Side-chain changes in a minibinder against a peptidase M15B domain protein

The target was a peptidase M15B domain-containing protein from Campylobacterales. Its binding site spanned a helical stretch and nearby loops, mixing hydrophobic side chains with arginines.

Target sequence: MNRRDFLKVTAVPLFISAQNAFSMQNLNLLNPILDLEKIDIFEELPDEQNEKRDIYQDVFLESNYIKVLSSIRNKLKKIQSHVGYGNFNLISFDEIIKLADYISSIGSFSKEELDFFEYIFYYDPSIHGFYGQRISKNLTDKIDKNDVIKVSGTGHYLFKGHSHETYNRMLSDIGQSMVLTSGIRSIVKQSKLFLDKLANCEGNMSEASKSLAPPAYTYHTIADFDVGKKGFGYANFTPRFALTQEFIKMRSLKYIDMRYTINNRDGVRYEPWHVKVI

Starting minibinder, 92 residues: DDDDEENRYEILEMKEIVKLLIAEFDNVKDEPDRKEELKLLSETATEKIAVFEKSGKDLADNEEYQEALERLKKAQSEINELLKEDEDEDED

At the start, the binder's first helix set Y9 and E13 against target R251, L12 and E16 against target I262, and L20 against target P239 and L243. Binder K19 and E24 formed salt bridges with target E51 and R240, respectively. From the second helix, T44, E47 and K48 met target L243, Q245 and I248. Throughout, three-digit residue numbers belong to the target.

Nothing was measured; all structures and effects on binding were predicted by a model. Each step changed the template, meaning the best design so far.

1. With Y9E and V51I in place, the binder was predicted to bind better. Tyrosine 9 had hydrogen-bonded to R251, whereas glutamate formed a salt bridge with it and still lay against T261 and N263. Binder position 51, on the second helix, only grazed I248 either way. The pose shifted, and binder K48 lost its hydrogen bond to the A242 backbone. The new charge pair plausibly helped, though neither change was tested alone. Both entered the template.

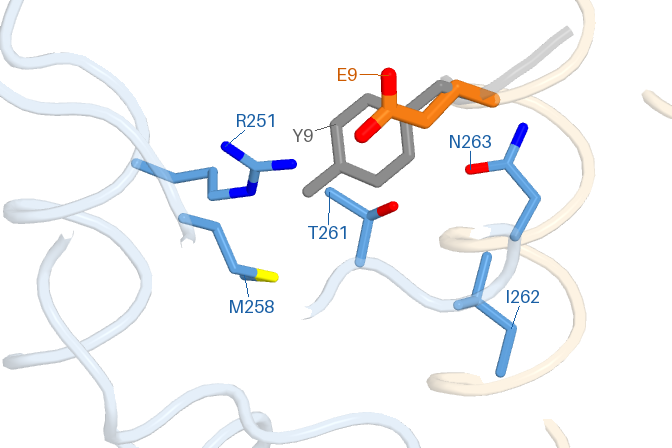
Y9E near target R251, T261 and N263, with the old side chain gray, the new one orange and target residues blue. Each close-up shows one of several predicted models, with close polar atoms joined by dashes; some don't hold up in repeat predictions, and the text doesn't count them.

2. When E43L and K48E were made, predicted recognition of the target deteriorated sharply. On the second helix, E43 had brushed Q245 and K48 had rested on I248, but the variant could not be placed reliably. Glutamate offers less hydrocarbon than lysine and may have been a poorer neighbour for the nonpolar I248. The template was kept.

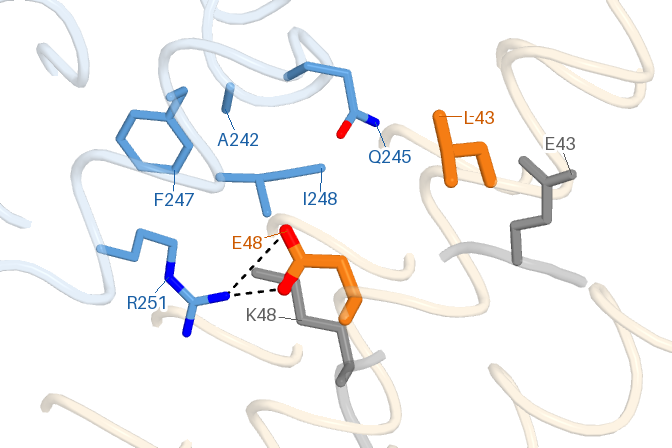
K48E and E43L near target A242, Q245, I248 and R251.

3. For E13K, L21T and I51V, modelled affinity fell far below the template's. Binder E13 had formed a salt bridge with R251 and a hydrogen bond with Y270, while L21 and I51 hardly reached the target. No dependable pose emerged. A lysine facing the positive R251 was the likeliest cause, and all three changes were dropped.

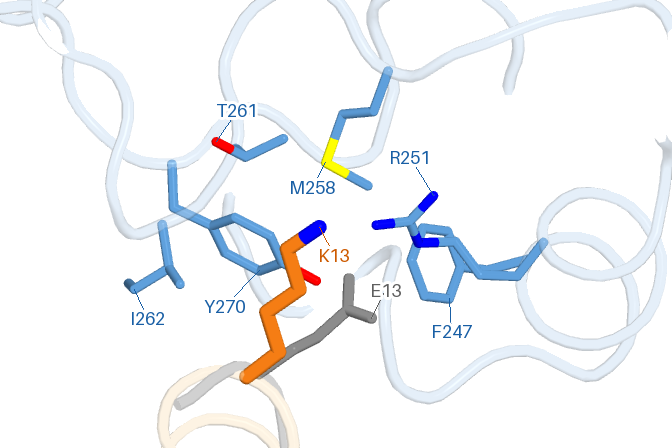
E13K, overlaid on the template's pose, near target R251 and Y270.

4. Together, E13V, L21W and V28Y were predicted to weaken binding greatly and were discarded. Binder L21 and V28, on the first helix, had only skimmed target L243 and R3, and the new contacts were uncertain. Valine brought no positive charge to position 13, so simply losing the carboxylate may have been costly, although the two bulky aromatics could also have interfered.

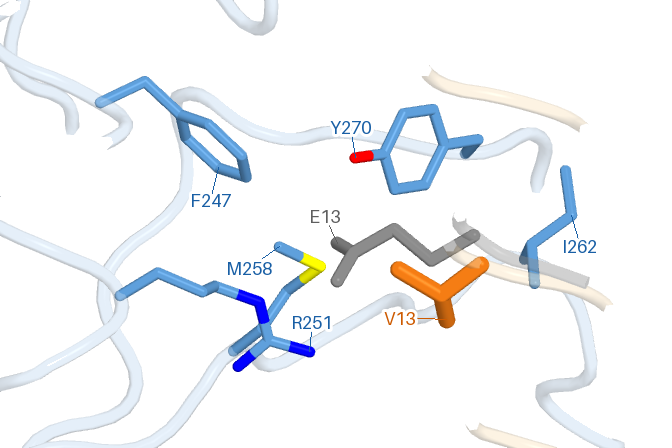
E13V, overlaid on the template's pose, near target F247, R251 and Y270.

5. The computed affinity with E13Q, E16N and E43L trailed the template's by a wide margin. No trustworthy complex was obtained. Glutamine could still hydrogen-bond but could not replace E13's salt bridge, and the shorter asparagine might not have reached I262 and Y270 as E16 had. Leucine also removed a polar group near Q245. Any of these could have mattered, and none was kept.

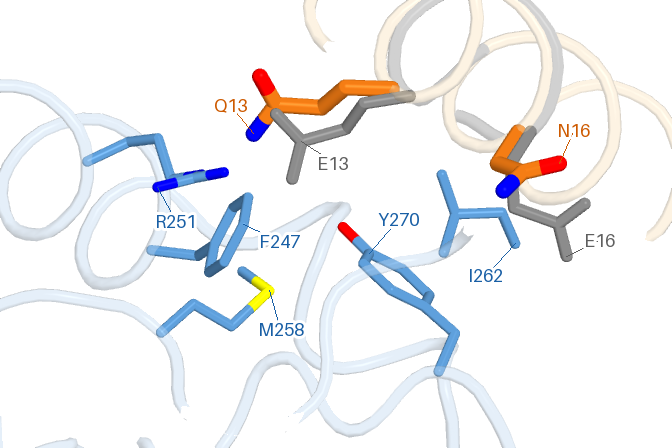
E16N and E13Q, overlaid on the template's pose, near target R251, I262 and Y270.

6. Carrying E9R, E13N and E16K, the binder was expected to bind much worse. The changes removed two acidic partners of R251 and put two positive charges on the same face of the first helix. Repulsion was a reasonable inference, though the pose was too uncertain to show it. The template stood.

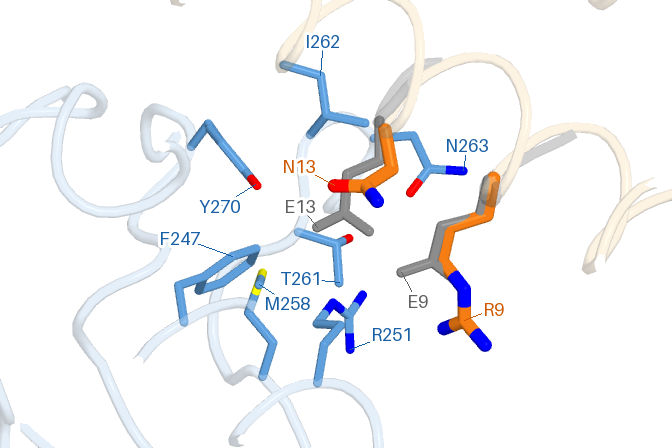
E13N and E9R, overlaid on the template's pose, near target R251, T261 and N263.

7. Once E9Y, L12I and E24Q were made, modelled recognition deteriorated. Tyrosine 9 still touched T261 and N263 but no longer engaged R251. Isoleucine 12 kept leucine's contact with I262 and lost N263. Glutamine 24 lay against R240 and L243 without glutamate's salt bridges to target R3 and R240. The pose also moved, loosening packing elsewhere. The lost charge pairs probably contributed, and the changes were set aside.

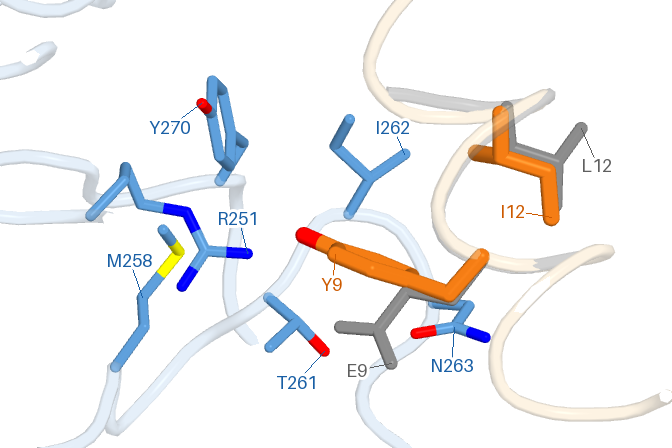
E9Y and L12I near target R251, I262 and N263, with the old binder overlaid on the new pose.

8. For D30K, E43K and K48W, predicted affinity improved greatly over the template. Where lysine 48 had leaned on I248 alone, tryptophan lay against F247, I248 and R251 and hydrogen-bonded to the A242 backbone. Its broad ring and NH donor seemed well suited to this patch, although its share of the gain was not isolated. Lysine 43 met Q245 more fully than glutamate had, and binder position 30 made no lasting contact either way. Binder E9 gained hydrogen bonds to the backbones of I262 and N263, while E13 let go of Y270. All three changes were carried forward.

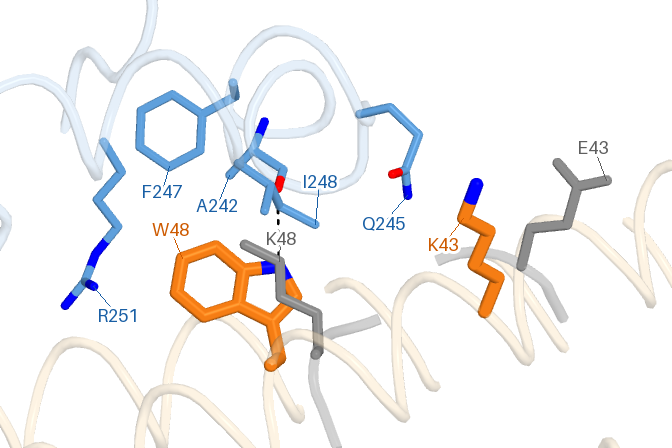
K48W and E43K near target A242, Q245, F247, I248 and R251.

9. L12F, E16R and K43L were predicted to weaken binding severely and were not adopted. Binder E16 had sat near the like charge of target E51, so arginine might have seemed attractive. However, E16 also lay against I262 and Y270, L12 against I262 and N263, and K43 against Q245. Larger side chains may have crowded the loop around I262, but there was no reliable pose to check.

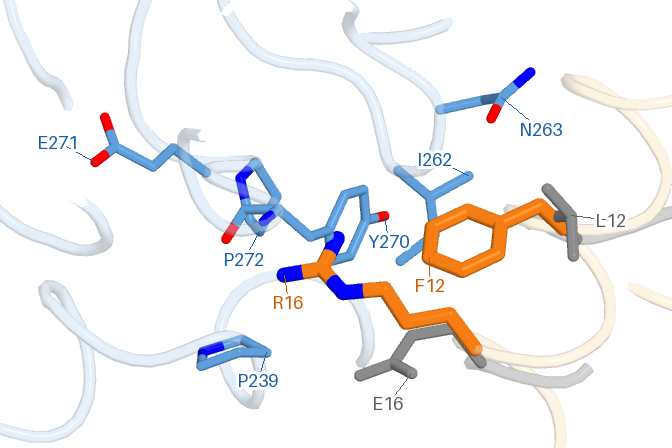
E16R and L12F, overlaid on the template's pose, near target I262, N263 and Y270.

10. With E10L, L40A and E47D in place, the binder was modelled as binding better. Aspartate 47, on the second helix, kept glutamate's contact with I248 and added a hydrogen bond to Q245, perhaps because its shorter reach placed the carboxylate more suitably. Leucine 10 gave up a salt bridge to R251, and binder position 40 had no persistent contact before or after. The three joined the template together.

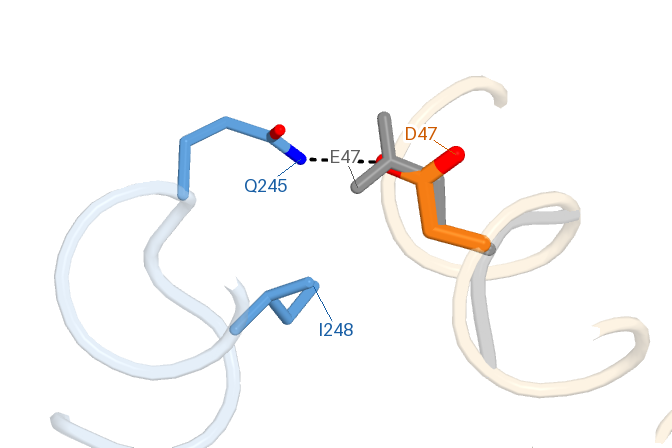
E47D near target Q245 and I248.

11. After A23F, F25L and S55E were made, predicted recognition continued essentially unaltered. Binder positions 23 and 25 stayed out of the interface. Glutamate 55, on the second helix, formed a salt bridge with R251 where serine had had no regular partner. That arginine was already paired with binder E13, which may be why another acid added little. The template was retained.

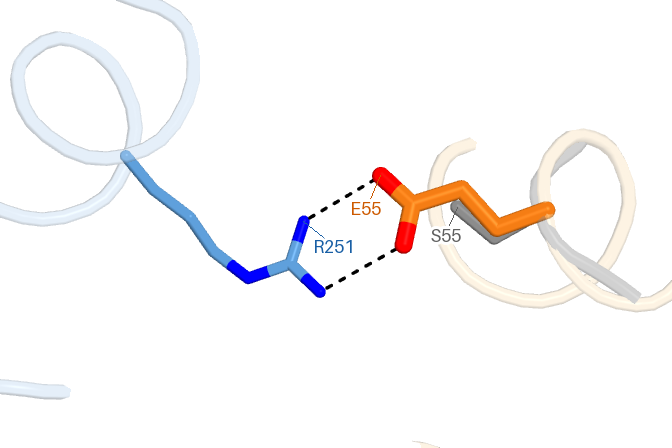
S55E near target R251, with the old binder overlaid on the new pose.

12. For L21D and I51L, computed affinity was greatly diminished. Leucine 21 had by now settled against L243, which aspartate scarcely reached. The binder shifted, taking its residue 51 from the edge of I248 and R251 to target M1, I262 and Y270. Binder E5 lost a salt bridge with R265, K43 left Q245, and W48 left R251. A charge beside the hydrophobic L243 may have driven the rearrangement. Neither change was kept.

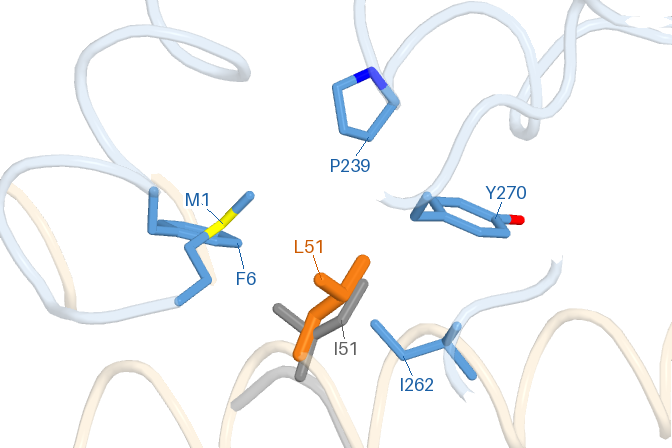
I51L near target M1, I262 and Y270, with the old binder overlaid on the new pose.

13. E9Q, I17F and D47H were predicted to weaken binding markedly and were rejected. Binder E9 had hydrogen-bonded to T261 and the I262 backbone, and D47 to Q245, while I17 lightly touched A242, L243 and Y270. The variant's placement was unresolved. Disrupted hydrogen bonds, reduced negative charge and crowding by phenylalanine were all possible causes.

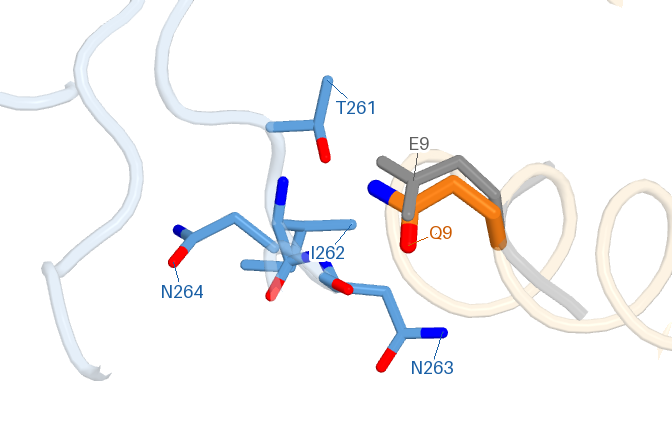
E9Q, overlaid on the template's pose, near target T261, I262 and N263.

14. The expected affinity with L12D, E13K and K43Y lagged far behind the template's, and no credible pose was found. Aspartate put a charge where leucine had covered I262 and N263, lysine reversed the charge facing R251, and tyrosine replaced the lysine against Q245. The first two looked like chemical mismatches, though their effects could not be separated. The template was unchanged.

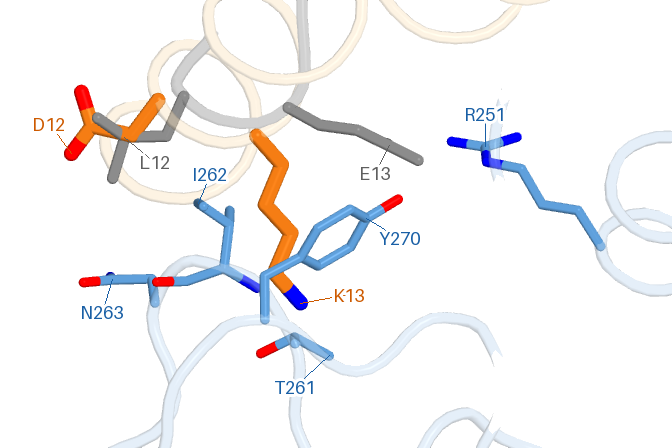
E13K and L12D, overlaid on the template's pose, near target R251, I262 and N263.

The best design came from step 10 and was predicted to bind far better than the start, with a confidently modelled interface. It carried Y9E, E10L, D30K, L40A, E43K, E47D, K48W and V51I.

Final sequence: DDDDEENRELILEMKEIVKLLIAEFDNVKKEPDRKEELKALSKTATDWIAIFEKSGKDLADNEEYQEALERLKKAQSEINELLKEDEDEDED

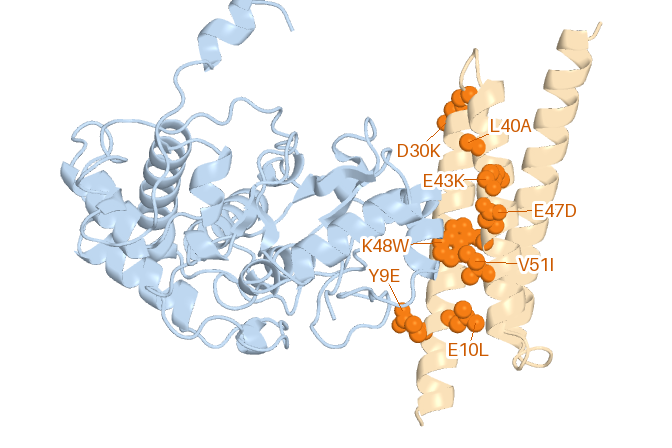
The final complex, with the target pale blue, the binder pale orange and side chains that differ from the start as orange spheres.

Because changes came in groups, preferences at single positions remained inferences. On the binder's first helix, the predictions favored glutamates: E13 paired with R251, E9 hydrogen-bonded to the T261 loop, E16 against I262 and Y270, and E24 paired with R240. They also favored leucines at 12 and 21, covering I262 and L243. Binder E5, K19, L20 and T44 made contacts too but were never varied.

On the second helix, the predictions favored a large aromatic, W48, against F247, I248 and R251, with polar K43 and D47 beside Q245. An extra acid facing R251 brought no clear predicted gain. The predictions argued against replacing E13 or E16, adding positive charge at 9, 13 or 16, placing leucine or tyrosine at 43, and putting acids at 12, 21 or 48, where the target presented hydrophobic side chains.